Shaping a nanobody against a gliding motility-associated protein from Owenweeksia hongkongensis

A glutamate sits on a beta strand of the target, its charged side chain standing out among the tyrosines, glycines and aliphatic residues of the site. The target is the gliding motility-associated C-terminal domain-containing protein of Owenweeksia hongkongensis, and the binder is a nanobody of 126 residues. All structures and binding outcomes described here come from computation, and none has been measured.

Target sequence: MTRILSFLFLVTALVSCIEAKDSTVAPYGIFIPNAFSPNGDGVNDILKPVFPPSTPPLQSYNFEIYDGDLIQVFNTTDTSKAWDGKSSNGKTLPEATYYFNLNGEYVTGEKYEVSGGIALMRP

Starting nanobody: EVQLVESGGGLVQPGGSLRLSCAASGRTSGILQMAWFRQAPGQEREFVAGISVLSGSTLYADSVRGRFTNSRDNSKNTLYLQMNSLRAEDTAVYYCAATRSAVYEGITEESDYDYWGQGTLVTVSS

The two are predicted to dock like this:
Amino acid sequence: MTRILSFLFLVTALVSCIEAKDSTVAPYGIFIPNAFSPNGDGVNDILKPVFPPSTPPLQSYNFEIYDGDLIQVFNTTDTSKAWDGKSSNGKTLPEATYYFNLNGEYVTGEKYEVSGGIALMRP
Amino acid sequence: EVQLVESGGGLVQPGGSLRLSCAASGRTSGILQMAWFRQAPGQEREFVAGISVLSGSTLYADSVRGRFTNSRDNSKNTLYLQMNSLRAEDTAVYYCAATRSAVYEGITEESDYDYWGQGTLVTVSS
């Protein structure tokens, strides 16, 4: 396995134990998968951020997906919605690397923002 | 490979302004955070300003907040630092830095950045 991070603060902590960087790690351990395969087989068909139980409740939540030209193709403010590999208007998106931005605010007033890459696979 | 080239440094009087540019080239897809750092003689390199490529959110060191403005032109892959109300203590070599993943909060450490420019010298002197 190679480095985690792709773009993580954990570059030094994760440098000692770097994995393929299949995910981006954020404060409080927010986890965003860096690959999925929305082919309808019931496995890895959707992608959404995972907030561990230790995180404070959210005041706001914005999950956005961008293509390689940094054009937004999907967004949601609803924590129950996941990305299924389609654009916001329902168009099936091609296999490629996409980029996410996750941002918002906890009820404590603390803000969070994290970005990273996502591989959309269509085997 | 990503290459970063800074320009716009020079000699300026206290109270003056300069605008630094950092042109990014090469395999720039996937760069998600860019920043300016600076290093004064005899000092460690310190964070000045950062910007999220996707959201445009900016973060500033306290010493420059209100005087410096960080911005980016996505169509040209160019990062700018507008420096106003310059002071003698702003004298430093300014470096552009970039990385492919970003946890925006706290991405102020030199070790958080993978790619670095060669630097451009800013001298503030009367």

Residues are numbered sequentially along each chain, not by an antibody scheme. The glutamate is target Glu113, and in the starting design it accepts hydrogen bonds from Ser52, Ser55 and Ser57 of the nanobody's second binding loop, CDR2. In the same loop, Leu54 rests against target Tyr66, Leu70, Tyr99 and Asn101. Leu32 of CDR1 covers target Tyr99, Ser115 and Gly116, while Glu105 of CDR3 hydrogen-bonds to the backbone of target Tyr112. Mutations are always in the nanobody. Each variant is built from and compared with the best design so far, called the reference.

The first variant puts arginine in place of Ala102, tryptophan in place of Tyr104 and leucine in place of Glu105, all in CDR3. It is a better predicted binder and becomes the reference. Where the alanine only grazed target Ser115, Arg102 hydrogen-bonds to the backbone of target Ile32 and lies against that residue, Phe100 and Gly116. The tyrosine hardly reached target Glu113, whereas Trp104 settles on target Pro27 and Val114. Leu105 gives up the bond to target Tyr112, but leans on Glu113 and pairs with it backbone to backbone. The nanobody also shifts on the target. A long arginine and a broad indole ring plausibly bury more nonpolar surface, though no single mutation can be given the credit.

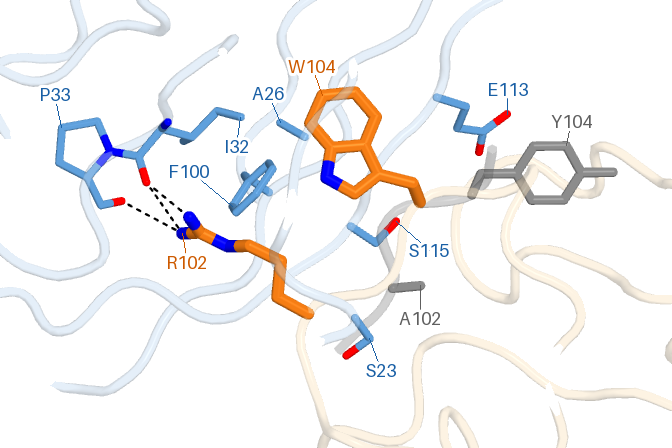
Arginine in place of Ala102 and tryptophan in place of Tyr104, with the old binder laid onto the new pose, old side chains in gray, new ones in orange, and target residues including Ile32, Phe100 and Glu113 in blue. The close-ups each come from a single predicted structure, whose polar contacts are dashed; the text follows the consensus of the predictions, so the two can differ.

Glutamate in place of Ser52 in CDR2, together with glutamate in place of Ile107 in CDR3, makes a far poorer predicted binder. The variant cannot be placed reliably on the target, so only the old contacts offer clues. Ser52 donates a hydrogen bond to target Glu113, while Ile107 has no lasting contact. Exchanging that donor for a negative charge beside another negative charge is the likelier problem, although the mutations are not tested apart.

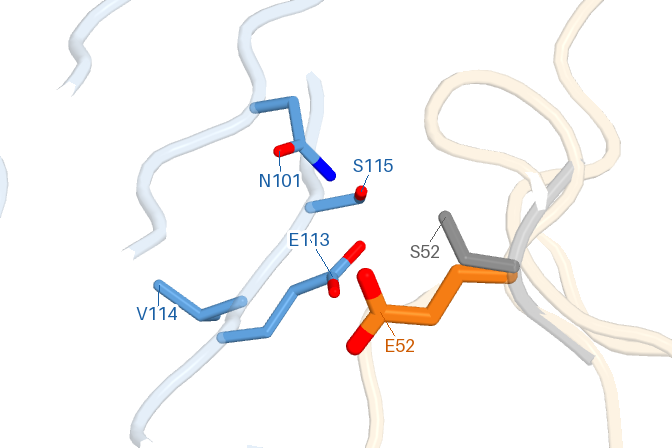
Glutamate in place of Ser52, with the variant laid onto the earlier pose beside target Asn101, Glu113, Val114 and Ser115.

With phenylalanine in place of Gly30 in CDR1, the nanobody is a poorer predicted binder, and the glycine stays. Glycine only brushes target Tyr99; the new ring packs against it, and the pose moves. An added contact is therefore not necessarily a gain. The loop may need glycine's small size or its unusual freedom of backbone angles.

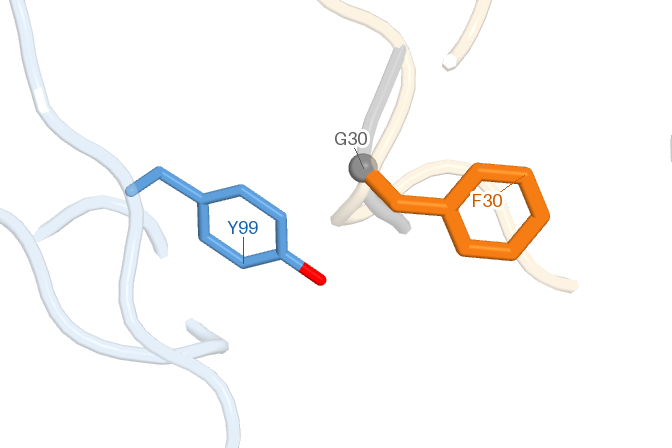
Phenylalanine in place of Gly30, next to target Tyr99.

The next variant carries lysine in place of Gly30 and, in CDR3, leucine in place of Val103. It is a much poorer predicted binder, with no trustworthy pose. In the reference, Gly30 lies at the edge of target Tyr99, and the backbone of Val103 hydrogen-bonds to that of target Ser115. Leucine has the same backbone groups, but beta-branched valine favors an extended chain and may hold them in position better. The loss of glycine could contribute as well.

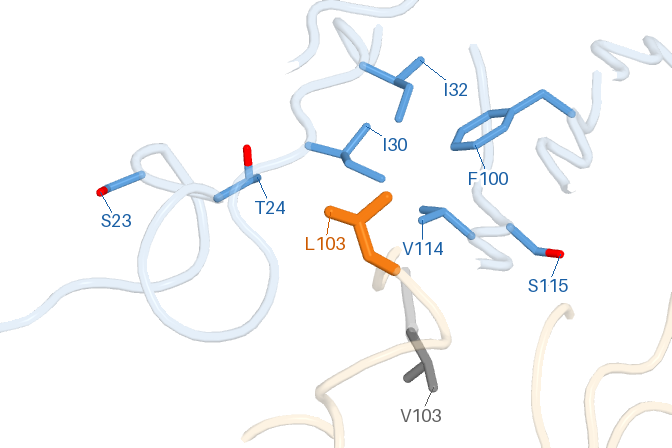
Leucine in place of Val103, with target residues including Ile32, Phe100, Val114 and Ser115.

Phenylalanine in place of Leu32 in CDR1 and lysine in place of Ser111 in CDR3 also yield a far poorer predicted binder. The phenylalanine meets target Tyr99, Ser115 and Gly116 just as leucine does, and position 111 has no stable contact before or after. The pose changes, and binder Trp104 even gains packing against target Glu113. These contacts do not explain so large a loss.

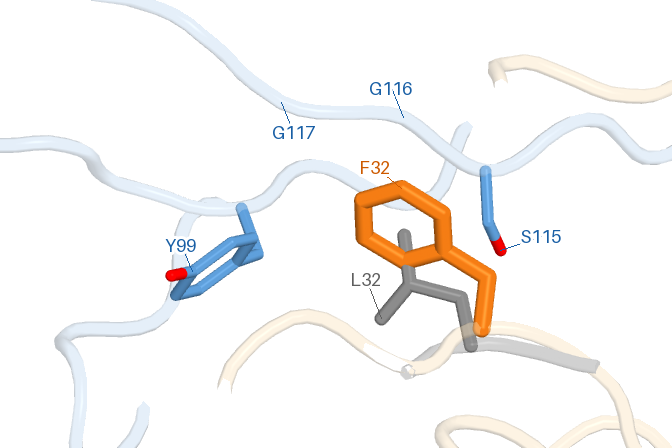
Phenylalanine in place of Leu32, with the old binder laid onto the new pose near target Tyr99, Ser115, Gly116 and Gly117.

Consider proline in place of Ser55, glycine in place of Trp104 and valine in place of Leu105. The result is a much poorer predicted binder whose position on the target is uncertain. Proline has no hydroxyl to offer target Glu113, and glycine has nothing to replace the indole on target Pro27 and Val114. Valine shortens the side chain that leans on Glu113. Any of these changes could be responsible.

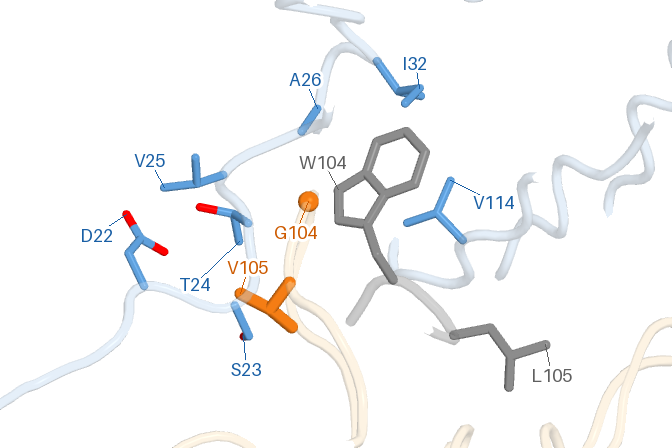
Glycine in place of Trp104 and valine in place of Leu105, laid onto the earlier pose with target residues including Ser23, Ala26 and Val114.

A variant with tyrosine in place of Leu54 in CDR2 and proline in place of Ser101 in CDR3 is a far poorer predicted binder. No dependable complex emerges. Leu54 normally fits among target Tyr66, Leu70, Tyr99 and Asn101, where a longer, flat tyrosine may fit badly. Ser101 makes no regular contact, but proline there could distort the backbone leading into binder Arg102.

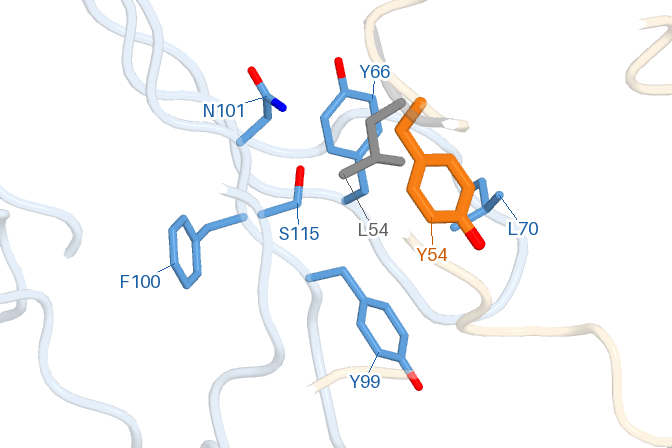
Tyrosine in place of Leu54, laid onto the earlier pose among target residues including Tyr66, Leu70, Tyr99 and Asn101.

Proline in place of Glu109, further along CDR3, gives a better predicted binder, which becomes the reference. Neither residue holds a steady contact with the target in this comparison, so direct interactions do not account for the gain. The pose does shift. Proline restricts backbone rotation and may set the loop in a useful shape, and removing a negative charge may also help.

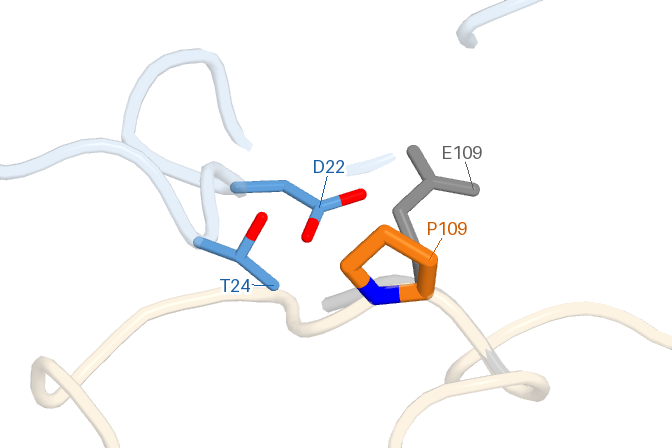
Proline in place of Glu109, with the old binder laid onto the new pose and target Asp22 and Thr24 drawn.

Next come leucine in place of Val53 in CDR2, asparagine in place of Val103 and arginine in place of Pro109. Together they make a much poorer predicted binder. Position 53 still only skims target Leu70, and position 109 still lacks a partner. Asn103, however, loses the backbone bond to target Ser115 and merely grazes Glu113. As the pose moves, binder Ser52 loses its bond to target Glu113, Arg102 comes away from target Val114, and Trp104 from target Ile32. The damage thus reaches residues that are not mutated, perhaps because CDR3 no longer lines up with the target strand.

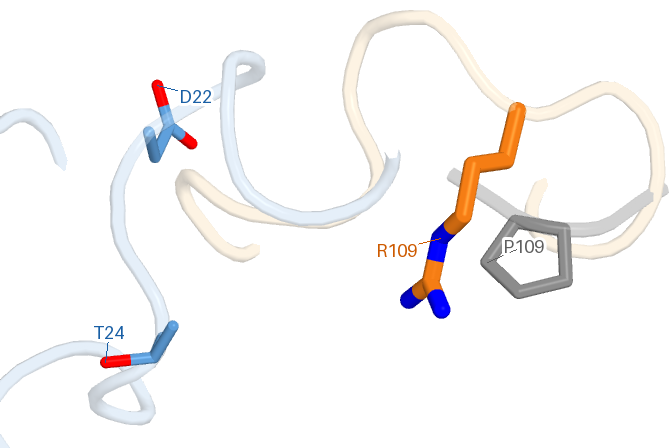
Arginine in place of Pro109, shown with target Asp22 and Thr24.

With threonine in place of Ser29 in CDR1 and threonine in place of Gly106 in CDR3, the design is a better predicted binder, and both mutations pass into the reference. Thr29 keeps serine's faint contact with target Gly68 and adds an equally faint one with Tyr99. Position 106 has no consistent contact in either form. Meanwhile, binder Leu54 loses its packing with target Leu70, as does Trp104 with target Ile32. The contacts leave the improvement unexplained; one possibility is that the branched threonines stiffen their loops.

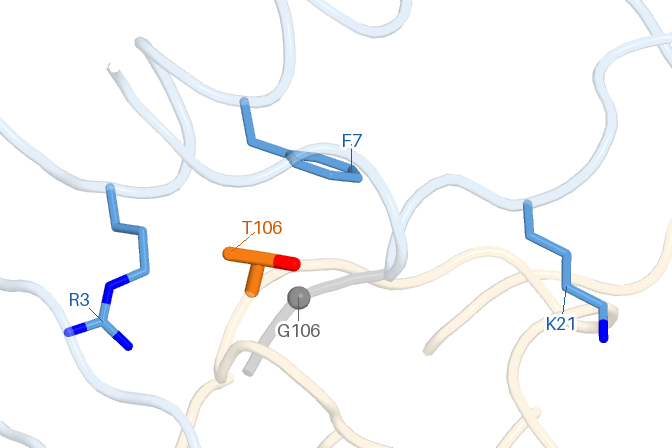
Threonine in place of Gly106, shown with target Arg3, Phe7 and Lys21.

Glutamine in place of Leu54 and phenylalanine in place of Leu105 produce a far poorer predicted binder that finds no convincing pose. Glutamine brings a polar amide to the spot where leucine lies against target Tyr66, Tyr99 and Asn101, and burying an amide is costly unless it finds hydrogen-bond partners. Phenylalanine adds bulk where the binder's backbone pairs with target Glu113. Either could upset the fit.

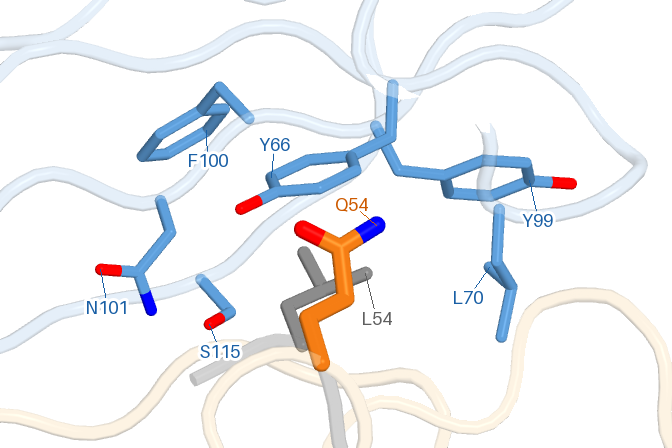
Glutamine in place of Leu54, laid onto the earlier pose with target residues including Tyr66, Tyr99 and Asn101.

Aspartate in place of Pro109, on its own, makes a poorer predicted binder, so proline is retained. In the current reference the proline lightly touches target Asp22, while the aspartate keeps no contact. Proline has now outperformed both acidic residues at this position. That fits a benefit from loop rigidity, repulsion from target Asp22, or both.

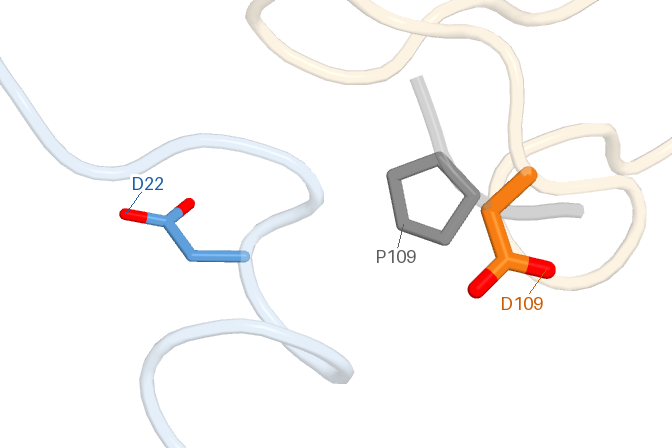
Aspartate in place of Pro109, shown with target Asp22.

Alanine in place of Ser101 leaves the nanobody about as good a predicted binder as before, and the reference keeps its serine. Both side chains make only glancing contact with target Ser115, which suggests that the hydroxyl contributes little here.

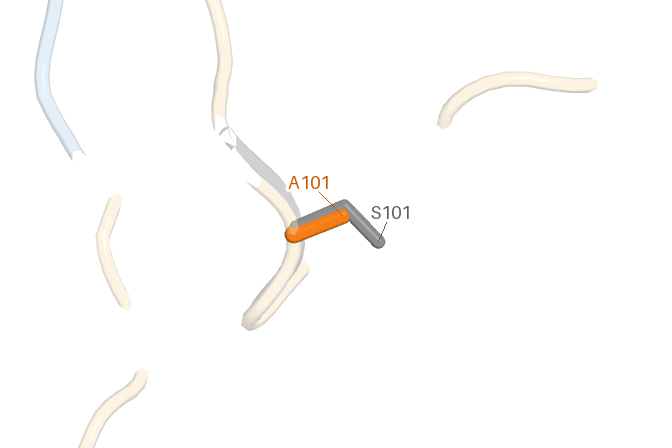
Alanine in place of Ser101, with no target residue close enough to be drawn.

When proline stands in place of Leu32 and glutamine in place of Trp104, the variant is a much poorer predicted binder. Its placement is too doubtful to reveal new contacts. In the reference, Trp104 spreads across target Ser23, Ala26, Pro27, Ile30, Glu113 and Val114, a largely nonpolar patch that a slender, polar glutamine would probably cover poorly. Proline also removes the leucine lying over target Tyr99, Ser115 and Gly116, and may bend CDR1.

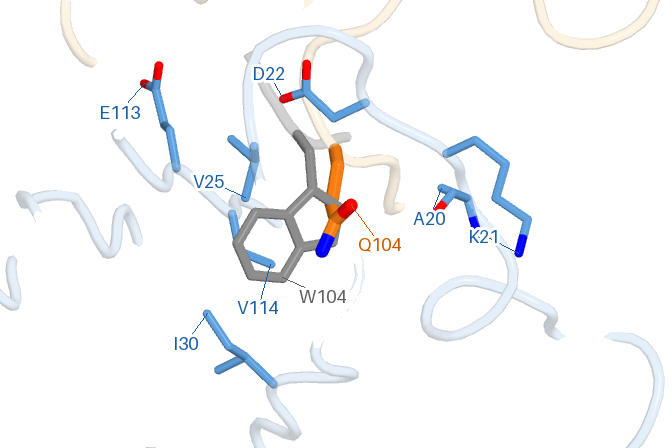
Glutamine in place of Trp104, with target residues including Val25, Ile30, Glu113 and Val114.

Another variant has tryptophan in place of Gly30 and, in CDR3, tyrosine in place of Asp112. This is a far poorer predicted binder. Trp30 presses against target Tyr99, which glycine hardly reached, while binder Leu54 loses that same tyrosine and Arg102 loses target Val114. Asp112 had hydrogen-bonded to both the backbone and side chain of target Ser23; its replacement only packs against Ser23 and Thr24. A new salt bridge between binder Asp114 and target Lys21 does not make up the difference. Crowding around Tyr99 and the lost hydrogen bonds are both plausible causes.

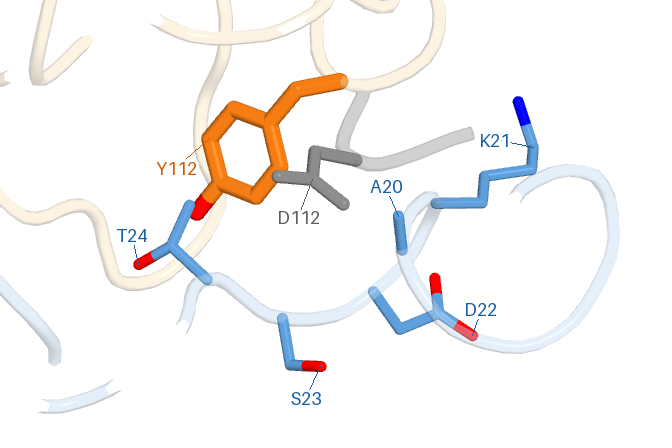
Tyrosine in place of Asp112, with target residues including Lys21, Ser23 and Thr24.

Pairing phenylalanine in place of Leu32 with glutamine in place of Leu54 gives a much poorer predicted binder, without a credible pose. Both leucines normally rest on target Tyr99, with Leu32 also covering target Ser115 and Gly116, and Leu54 target Tyr66 and Asn101. Each mutation has already appeared in another losing variant. This suggests that the patch suits leucine, although neither mutation is tried alone.

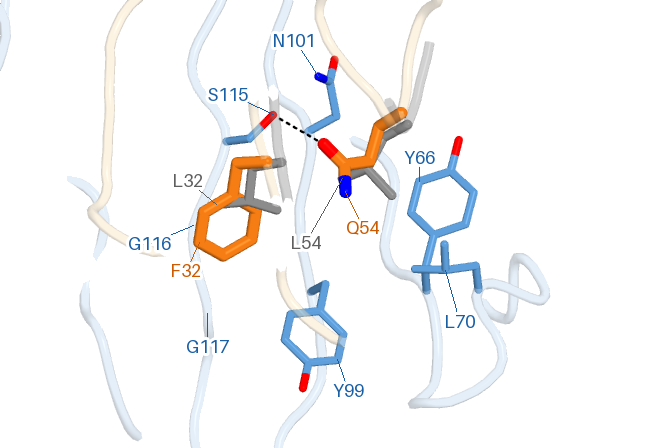
Glutamine in place of Leu54 and phenylalanine in place of Leu32, laid onto the earlier pose with target residues including Tyr66, Tyr99 and Ser115.

Valine in place of Gly30 and tyrosine in place of Trp104 make a far poorer predicted binder, and no well-defined complex results. Tyrosine, the starting residue at 104, is aromatic but smaller than tryptophan, and may not span the patch from target Ser23 and Pro27 to Val114. Valine adds bulk near target Tyr99, where every replacement of the glycine has accompanied a loss. The two effects cannot be separated.

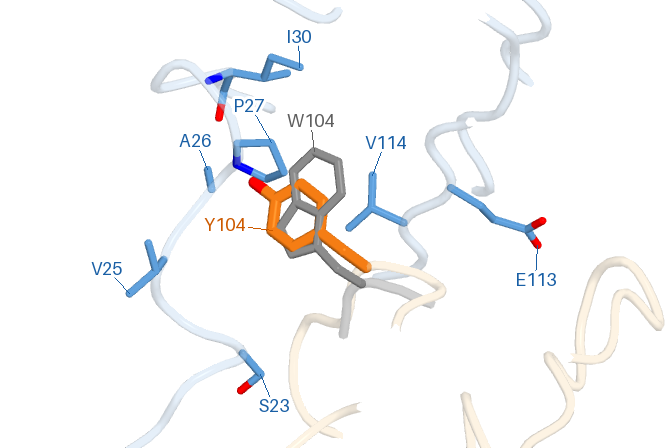
Tyrosine in place of Trp104, laid onto the earlier pose with target residues including Ala26, Pro27, Ile30 and Val114.

The best design overall carries Thr29, Arg102, Trp104, Leu105, Thr106 and Pro109. It is a far better predicted binder than the starting nanobody, and its interface is modelled with confidence.

Final nanobody: EVQLVESGGGLVQPGGSLRLSCAASGRTTGILQMAWFRQAPGQEREFVAGISVLSGSTLYADSVRGRFTNSRDNSKNTLYLQMNSLRAEDTAVYYCAATRSRVWLTITPESDYDYWGQGTLVTVSS

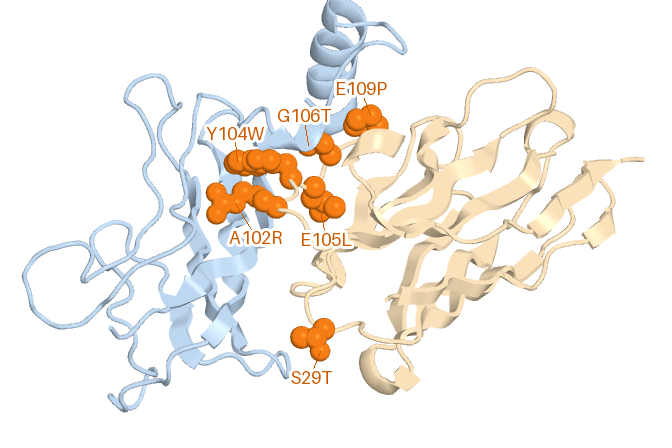
The whole final complex, with the target in pale blue, the binder in pale orange and the side chains that differ from the start as orange spheres.

The predictions favor a binder that engages the target strand around Glu113 through both side chains and backbone. Small hydrogen-bond donors, the serines at binder positions 52, 55 and 57, meet the glutamate's carboxylate, while Val103 and Leu105 pair their backbones with target Ser115 and Glu113. Alongside these, the favored design has a long arginine at 102 reaching the backbone of target Ile32 and Pro33, and a broad tryptophan at 104 covering the patch around target Pro27 and Val114. Leucines at binder positions 32 and 54 supply nonpolar packing around target Tyr99, and an aspartate at 112 accepts hydrogen bonds from target Ser23. Away from the main contacts, the predictions prefer proline at 109 and the threonines at 29 and 106, taken as a pair.

The clearest things to avoid, because they are tested singly, are phenylalanine in place of Gly30 and an acidic residue at 109. With less certainty, the combined mutations argue against other replacements of Gly30, a negative charge facing target Glu113, a smaller residue at 104, and the loss of Leu32, Leu54, Val103 or Asp112. Extra bulk at the rim of this site is a poor trade in the predictions when it comes with the loss of established packing and hydrogen bonds.